A nanobody on a phage tail terminator, edit by edit

Start with one aspartate. It sits in a loop of the target, a short step from a second aspartate, and together they put negative charge beside a patch of mostly small, greasy residues. Any binder landing here has to satisfy both neighbourhoods at once. The target is a tail terminator from Coriobacteriia, a member of the protein family that caps the tail tube of phages; the chain shown may be one domain of it.

Target sequence: MVTFKEARDELYRRMAKVAEGFADLYPGVQAPKVYDGFPTSEPPFYIAVDSIVDTATMGGRAVPGAGKLDFTIHVLCFARHSDQATASATLLAYVDAVFNAVMADQRLAMSVDNSFPSIEAAGASGDSSKYHMAAASVGVQCSVFAKCPQKFREVMQ

The aspartate is D54 and its partner is D50. The greasy patch includes M133, A134 and A135, with L76 and F78 nearby, and F38 stands on a loop at the other side.

The binder is a nanobody, numbered here simply by position along the chain.

Starting nanobody: QVQLQESGGGLVQAGGSLRLSCAASGSIGRILVMGWYRQAPGKEREFVAGIAFWGSTEYADSVKGRFTISRDNDTVYLQMNSLKPEDTAVYYCAASQWLRRFSNTRSFYWGQGTQVTVSS

In silico complex, binder last:
Amino acid sequence: MVTFKEARDELYRRMAKVAEGFADLYPGVQAPKVYDGFPTSEPPFYIAVDSIVDTATMGGRAVPGAGKLDFTIHVLCFARHSDQATASATLLAYVDAVFNAVMADQRLAMSVDNSFPSIEAAGASGDSSKYHMAAASVGVQCSVFAKCPQKFREVMQ
Amino acid sequence: QVQLQESGGGLVQAGGSLRLSCAASGSIGRILVMGWYRQAPGKEREFVAGIAFWGSTEYADSVKGRFTISRDNDTVYLQMNSLKPEDTAVYYCAASQWLRRFSNTRSFYWGQGTQVTVSS
Repeated sequence: MVTFKEARDELYRRMAKVAEGFADLYPGVQAPKVYDGFPTSEPPFYIAVDSIVDTATMGGRAVPGAGKLDFTIHVLCFARHSDQATASATLLAYVDAVFNAVMADQRLAMSVDNSFPSIEAAGASGDSSKYHMAAASVGVQCSVFAKCPQKFREVMQ
Repeated sequence: QVQLQESGGGLVQAGGSLRLSCAASGSIGRILVMGWYRQAPGKEREFVAGIAFWGSTEYADSVKGRFTISRDNDTVYLQMNSLKPEDTAVYYCAASQWLRRFSNTRSFYWGQGTQVTVSS
């Protein structure tokens, strides 16, 4: 059985590694701070990987104790800059980085059978102030055929 | 912790107008979406209108053309025109520091609600 925590933590680990190598992957683009969950401050450039999964469902059971499990890990990308074009371009690089981190191994280190990134919402605005903000939510849609682990069956006997 | 305070509810005759306000405070991070939900007696809470920090808006079909949502920083407004008795409900302000679809209210903060009553 995959655990939700294993899939979520692997995605976080990848985003952290991407940020460490960001200058090589996206030359000239400001590297993001990567958060495990929601940021406790508002830095100008960040990627946050949600600490829990969302929309978890179990498809019709083919046999007792097993079925297709679908769930989503949400990733928030954020960029703030005084130049509008820079904020938007930086945000797109962050979204691209999330997509590439998923596409590098869609099984998320064998925690799921497949995963697919998609943009759930995105937008940019100036606050009539000196700064422009851009943000996007990327949903990483995970699927796995899950069955009760043997150890759980043994413990419950 | 984000605190939300609604105001502007009351009693109005059918065809009339009301303007709701909701101010958010105590947020450490940016509030990315704000919205309004309502709950009539004996019914489930339902989405009314929502707005993202960049100004994009979304409305329930039942209120399109009559209600207008707007936002000024961490204060959200709902202008309700051409009110009908079926608009009678408690209206709740909602906000999130995540970009959530308004159908997904996980991690939303909620106000205490303000009563809107539309008499026929």

In its modelled pose, CDR2 lays F53 and W54 on the patch. CDR3 brings W98 to F38 and L76, and R100 and R106 to the aspartates. CDR1 adds I28, R30 and L32. Nothing here has been measured at the bench: the structures are predicted, and each effect is called from how a structure prediction model rates the interface. Each variant is compared with the incumbent, the best design so far.

We begin in CDR3 with a variant carrying Q97H and L99V. In the incumbent, Q97 rests on the target's F38, and L99 lies against A135, A136 and S137. The pair is predicted to impair binding strongly, so the incumbent stays. H97 still rests on F38, but V99 now meets L76 and A121 instead of its old partners. Valine is smaller than leucine, which may be why it fails to hold that surface, though the two edits are not separated.

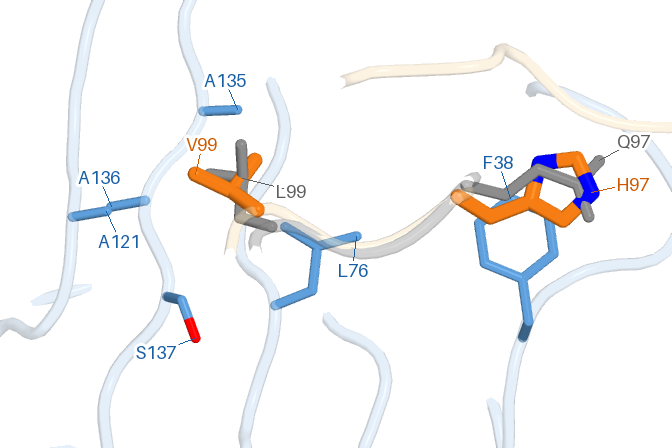
Q97H and L99V, with the old side chains in gray, the new ones in orange and target residues including F38, L76, A121 and A135 in blue. The close-ups each come from a single predicted structure, whose polar contacts are dashed; some don't hold up in repeat predictions, and the text doesn't count them.

The next variant joins G29M in CDR1 to R106K in CDR3. G29 only grazes F38, while R106 forms a salt bridge with D54 and also lies against I52. Together the edits are predicted to be deleterious, though less severely than the previous pair, and the incumbent is kept. M29 gains neighbours in F38, P39, S41, E42 and Y46. K106 keeps its salt bridge but loses I52, perhaps because lysine offers a slimmer surface than arginine. More contact at 29 evidently does not rescue the pair.

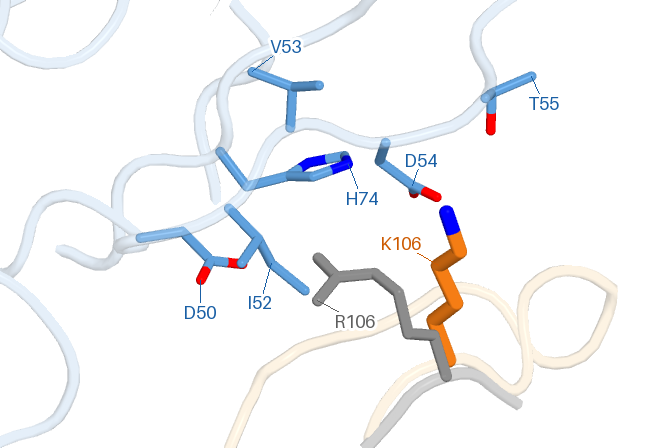
R106K beside the target's D50, I52 and D54.

Now W98F and R101K, both in CDR3. W98 is the broad centre of the loop, touching G37, F38, A48, D50 and L76; R101 only brushes E120. This variant is predicted to impair binding by a wide margin, and we go back to the incumbent. F98 retains F38, D50 and L76 but gives up G37 and A48, and K101 has no lasting contact. The likely reason is size: phenylalanine is aromatic too, but covers less than tryptophan.

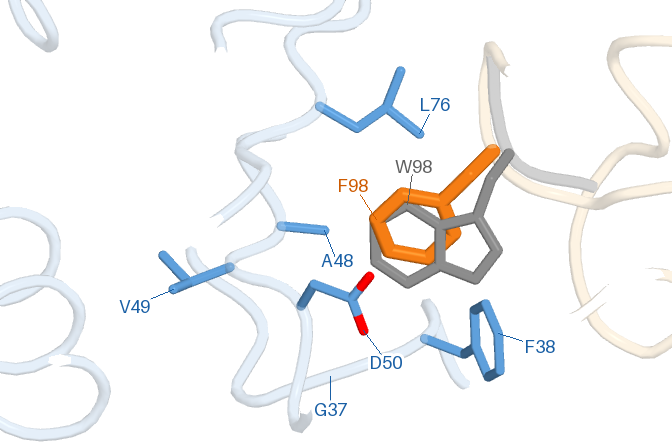
W98F among the target's G37, F38, A48, D50 and L76.

Turn to the greasy patch, with L32N in CDR1 and F53M in CDR2. L32 sits on L76, and F53 covers S125, M133 and A135. The model calls the combination strongly deleterious, so neither edit is carried forward. N32 is left with glancing contact to F38 and L76, M53 with the same to M133, and R106 loses its salt bridge with D54. Asparagine is polar, a probable mismatch for L76, but the share owed to each edit is unknown.

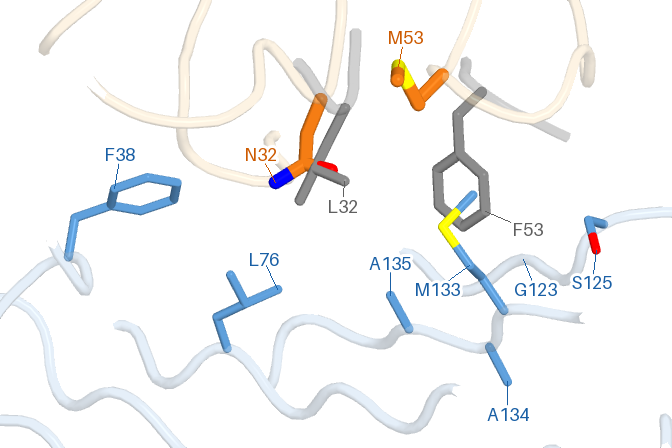
L32N and F53M near the target's L76, S125, M133 and A135.

F53M returns, this time with W54K next door. W54 lies on A122 and G123, beside the surface that F53 covers. Binding is again predicted to be greatly impaired, and the incumbent holds. The model no longer settles on a reliable placement for the binder, so there are no new contacts to read. A plausible reason is that lysine puts a charge where the target offers mainly nonpolar surface.

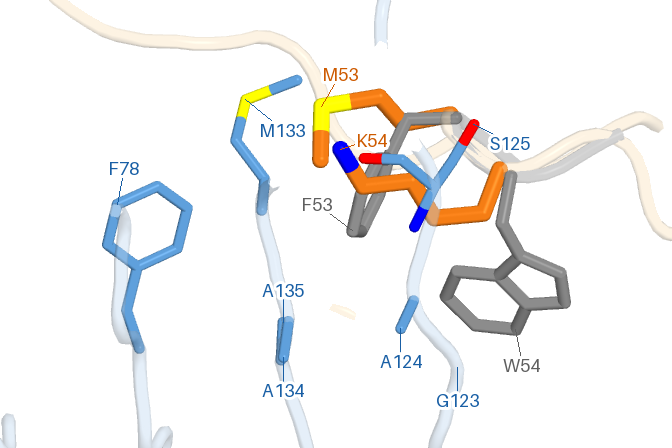
F53M and W54K, with the variant laid onto the earlier design's pose, near the target's G123, S125, M133 and A135.

The same two positions now take F53N and W54L. The old residues are again the aromatic pair on S125, M133 and A135, and on A122 and G123. This variant, too, is predicted to be highly deleterious, leaving the incumbent in place. Once more the binder has no trustworthy docked position. Leucine at 54 is still greasy, but asparagine at 53 is small and polar, which probably suits M133 poorly.

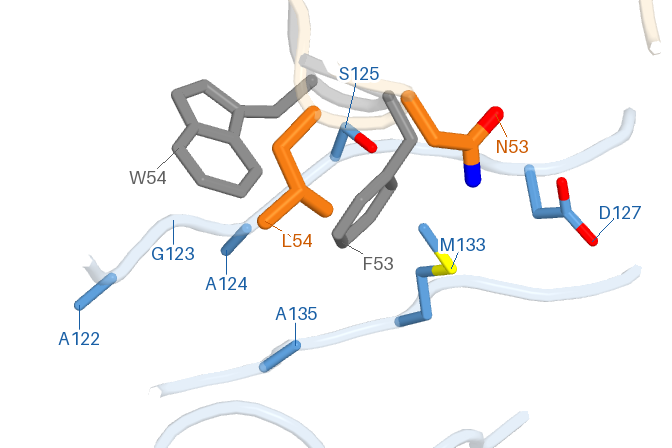
F53N and W54L near the target's A122, G123, S125 and M133.

Next come G29D in CDR1 and F53K in CDR2. G29 has its slight touch on F38; F53 has its place on the patch. The predicted effect is a severe loss of binding, and the incumbent remains. The computed pose is too uncertain to interpret. Lysine's charge is a likely poor fit among M133 and the alanines, but D29 changed at the same time, so the blame cannot be assigned.

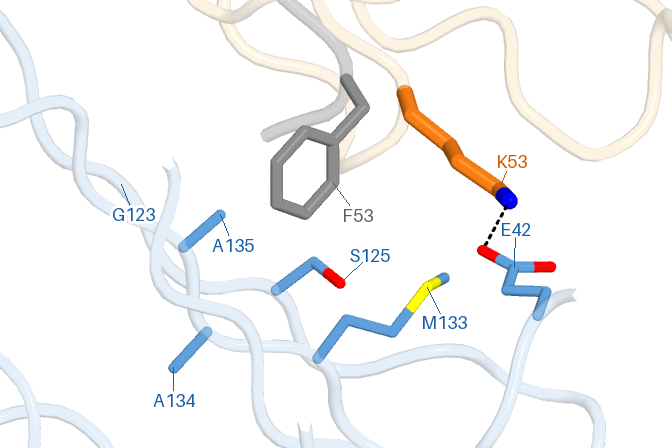
F53K near the target's E42, S125, M133 and A135.

The following variant makes R30T in CDR1 and R100K in CDR3. R30 lies on M133, and R100 has a salt bridge with D50. The pair is predicted to improve binding, so this variant becomes the incumbent. T30 keeps M133 and adds hydrogen bonds to E42, through both its backbone and its side chain. K100 now forms salt bridges with both D50 and D54 and rests on H74. Sharing one positive charge between two aspartates may account for some of the gain, but the edits were made together.

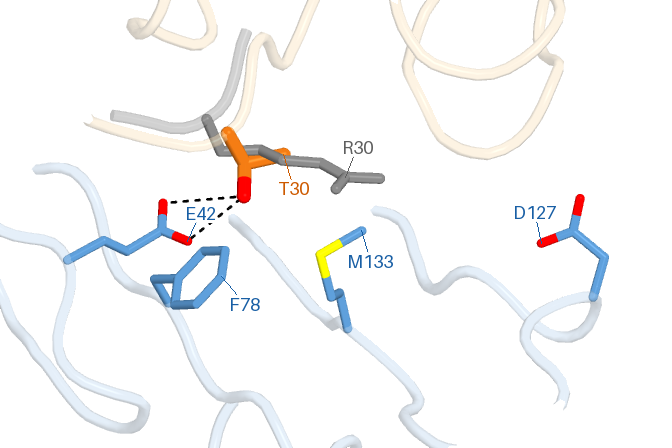
R30T near the target's E42, F78 and M133.

On this new background we try F53R and N104F. F53 now reaches A134 as well as S125, M133 and A135, while N104 in CDR3 has a hydrogen bond to D54. The variant is predicted to be far weaker, and the incumbent survives. No dependable arrangement emerges from the model. As with lysine, arginine brings a charge to a mostly nonpolar patch, a reasonable suspect; phenylalanine at 104 also cannot offer asparagine's polar side chain to D54.

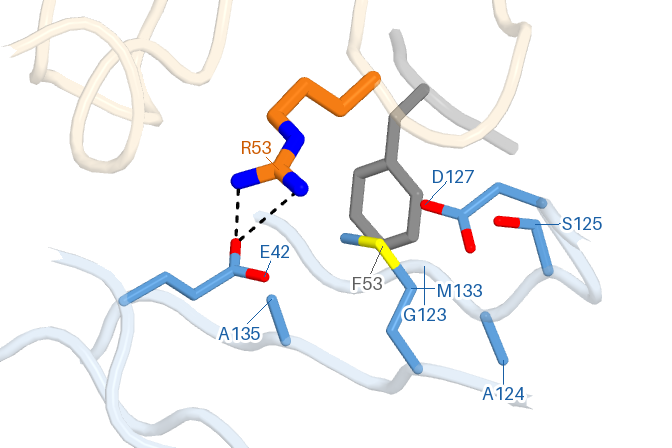
F53R near the target's E42, S125, M133 and A135.

CDR1 takes the next pair, I28L and L32N. I28 lies against S41, and L32 against L76. Binding is predicted to suffer badly, and both edits are dropped. The predicted placement is again unreliable, so contacts cannot tell us which edit matters more. I28L is a modest change between greasy side chains; the polar asparagine facing L76 looks the likelier problem, but that is only an inference.

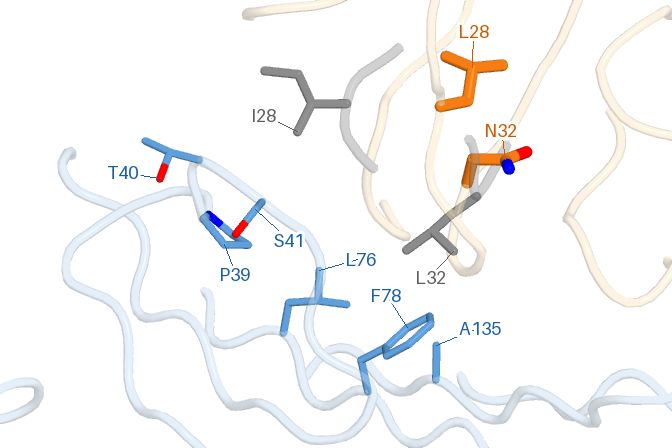
I28L and L32N, with the variant laid onto the earlier design's pose, near the target's T40, S41, L76 and F78.

What about a milder change at 53? This variant has F53Y, together with N104K. F53 covers S125, M133, A134 and A135, and N104 bonds to D54. The outcome is predicted to be strongly deleterious, and the incumbent stands. Y53 retains only M133, K104 merely skims D54 and T55, and K100 loses both D54 and H74. Tyrosine differs from phenylalanine by one hydroxyl, and that added polarity may be unwelcome on this patch.

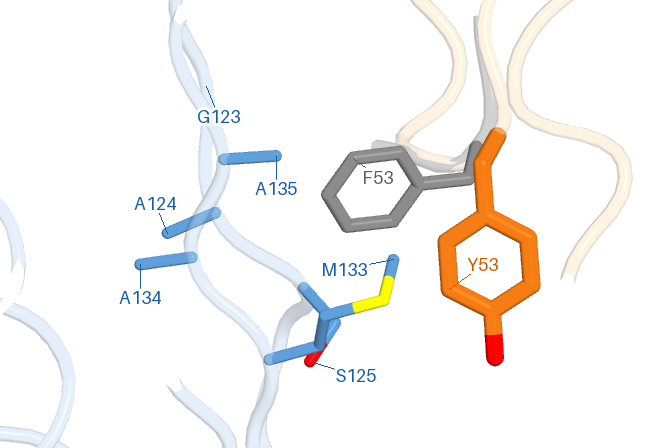
F53Y near the target's S125, M133, A134 and A135.

F53V comes with R106A. F53 has the same four neighbours as before; R106 has its salt bridge with D54 and its contact with I52. Together these edits are expected to impair binding heavily, so we return to the incumbent. V53 keeps M133 alone, A106 has no lasting contact, and K100 drops its link to D54. Both replacements are smaller, and alanine also lacks the charge that D54 would attract.

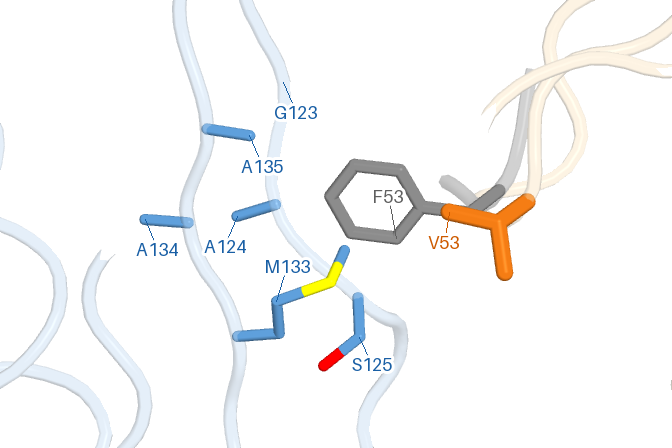
F53V near the target's S125, M133, A134 and A135.

Away from the centre, a variant pairs A52R in CDR2 with R101G in CDR3. A52 has no lasting contact with the target, and R101 has just its light touch on E120. This variant is predicted to be beneficial, and it takes over as the incumbent. R52 only brushes A121, G101 touches nothing, and F53 gains A124. These small changes do not really explain the improvement.

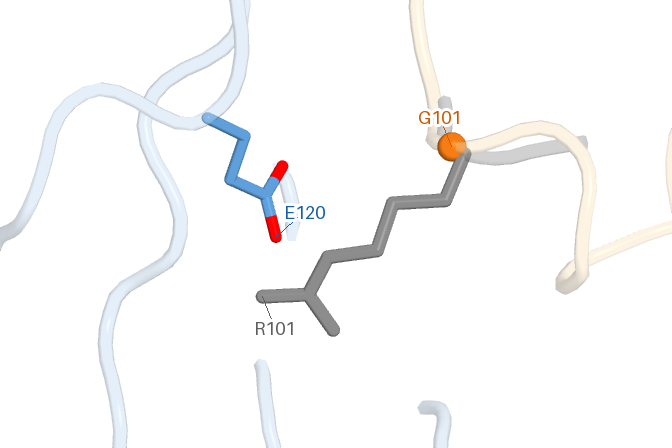
R101G near the target's E120.

Two more quiet positions follow: V33L in CDR1 and S107N in CDR3. Neither V33 nor S107 makes lasting contact with the target. The model expects better binding from the pair, and the variant becomes the new incumbent. L33 still touches nothing, and N107 comes lightly against D50. Nearby, T30 gains F78 and L32 gains A135. Leucine is larger than valine, so it may support its CDR1 neighbours from behind, but the contacts cannot prove it.

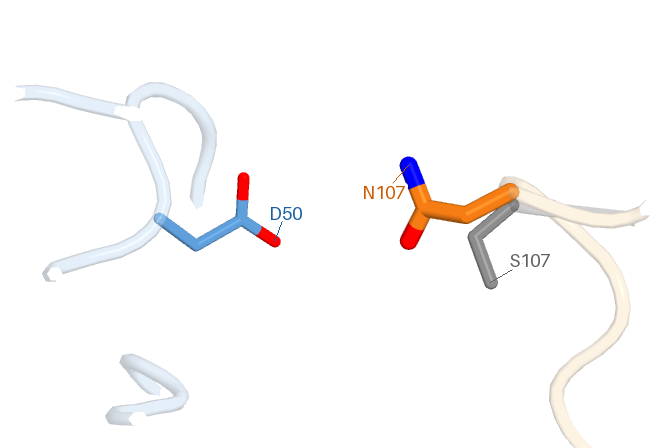
S107N near the target's D50.

Back to the charged corner, with K100R and R106K. K100 has salt bridges with D50 and D54 and rests on H74. R106 now bridges both aspartates too, and lies on I52. The swap is predicted to be deleterious, plainly but not drastically, and the incumbent is retained. R100 keeps D50 and H74 but loses D54; K106 keeps D54 and I52 but loses D50. The total charge is unchanged, so the likely cost lies in the two lost salt bridges.

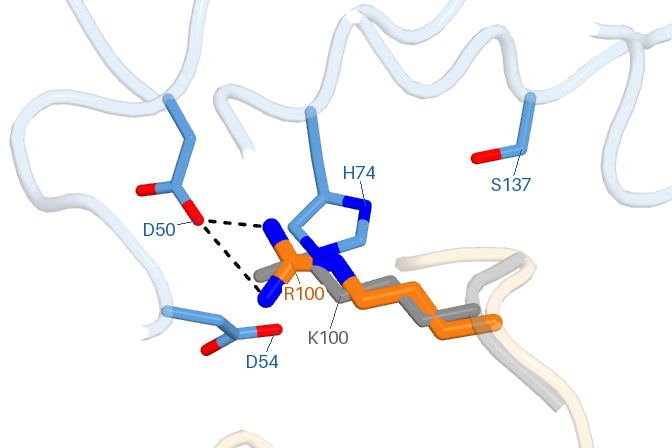
K100R near the target's D50, D54 and H74.

The next variant has T30N and F53Y. T30 bonds to E42 through backbone and side chain and lies on F78 and M133; F53 spans A124, S125, M133, A134 and A135. The prediction is a large loss of binding, and the incumbent keeps its place. N30 holds only F78. Y53 gains hydrogen bonds to the backbone of G123, M133 and A135, yet gives up A124 and A134. Those new bonds evidently do not compensate for what the pair loses.

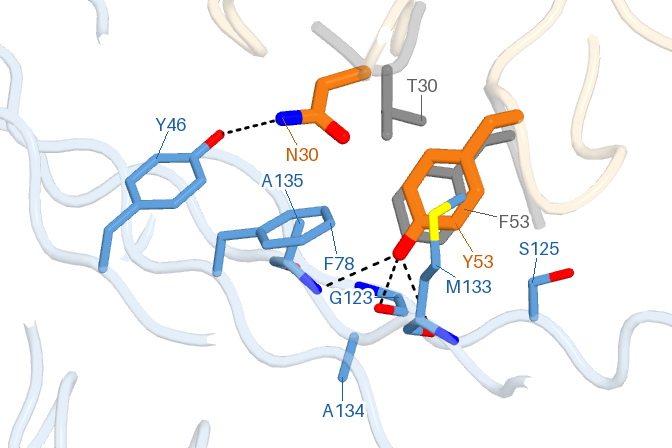
T30N and F53Y near the target's F78, G123, M133 and A135.

Consider L99F with R106K. L99 touches A121, A135, A136 and S137, with a backbone hydrogen bond to S137, and R106 bridges D50 and D54. This variant is predicted to impair binding severely, so the incumbent is unchanged. F99 keeps every contact and adds L76, but T30 loses F78, L32 loses A135 and K100 loses D54. K106 retains only I52. The bulkier ring may disturb its neighbours, though the lost salt bridges at 106 could matter as much.

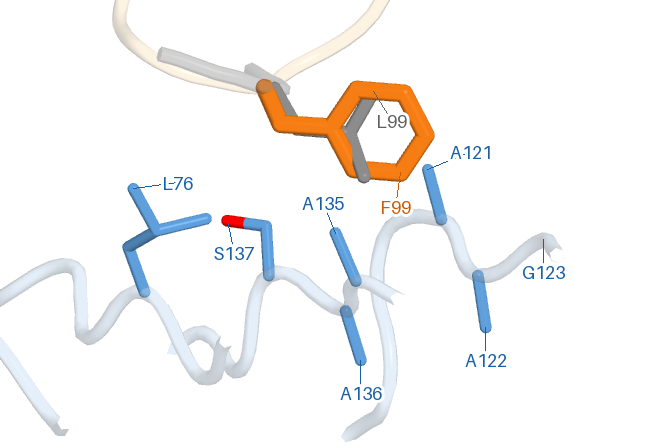
L99F near the target's L76, A121, A135, A136 and S137.

Then I28M and F53R. I28 now lies on T40, and F53 has its full spread across the patch. The pair is predicted to be strongly deleterious, and the incumbent is not replaced. M28 is loosely placed by T40 and S41. R53 finds a salt bridge with E42 but also sits close to R80, a like charge, and keeps only M133 from its old set. That repulsion, with the lost greasy contact, is a likely reason.

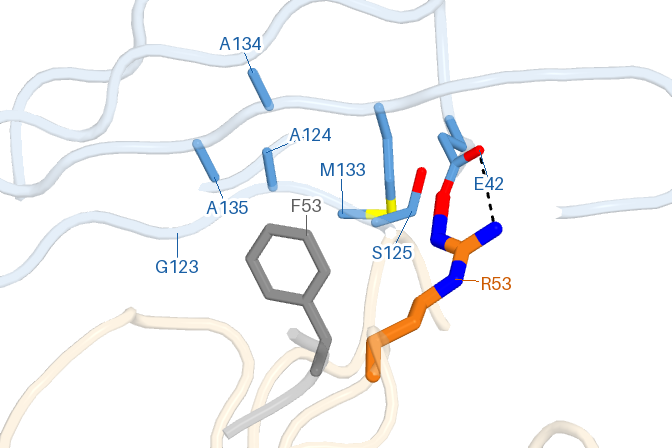
F53R near the target's E42, S125, M133 and A135.

That was the last variant, so the best design overall is the one formed when V33L and S107N joined R30T, R100K, A52R and R101G. It is predicted to bind far better than the starting nanobody, and its modelled interface is confident. Whether it truly binds is unknown.

Final nanobody: QVQLQESGGGLVQAGGSLRLSCAASGSIGTILLMGWYRQAPGKEREFVAGIRFWGSTEYADSVKGRFTISRDNDTVYLQMNSLKPEDTAVYYCAASQWLKGFSNTRNFYWGQGTQVTVSS

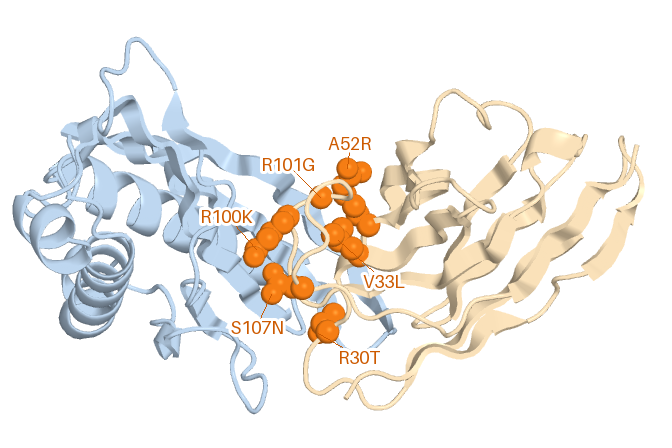
The whole final complex, with the target in pale blue, the binder in pale orange and the side chains that differ from the start as orange spheres.

So what does this target want from a binder? On the patch around M133 and A135, the predictions favor phenylalanine at 53. Methionine, valine, asparagine, lysine, arginine and tyrosine all appear in strongly impaired variants, always beside another edit. That makes the case consistent, not isolated. Beside it, they favor keeping tryptophan at 54, where lysine and leucine were tried only alongside changes at 53.

In CDR3, they favor tryptophan at 98 for its breadth and leucine at 99 for its intermediate size, since the variants with smaller valine and larger phenylalanine both do badly. Each of those results also involves a second edit.

For D50 and D54, the predictions favor lysine at 100 and arginine at 106, two positive side chains that are not simply interchangeable. Asparagine at 104 adds a polar contact to D54 and is best left alone, though its replacements were tested only with changes at 53.

In CDR1, they favor threonine at 30 to meet E42, a greasy leucine at 32 rather than asparagine, and, more tentatively, isoleucine at 28. The things to avoid are charge or added polarity on the M133 patch, lost bulk at 98, and any assumption that more contacts mean a better design. Finally, residues with little or no contact deserve attention too: the edits at 33, 52, 101 and 107 came in pairs predicted to help, for reasons the contacts only partly show.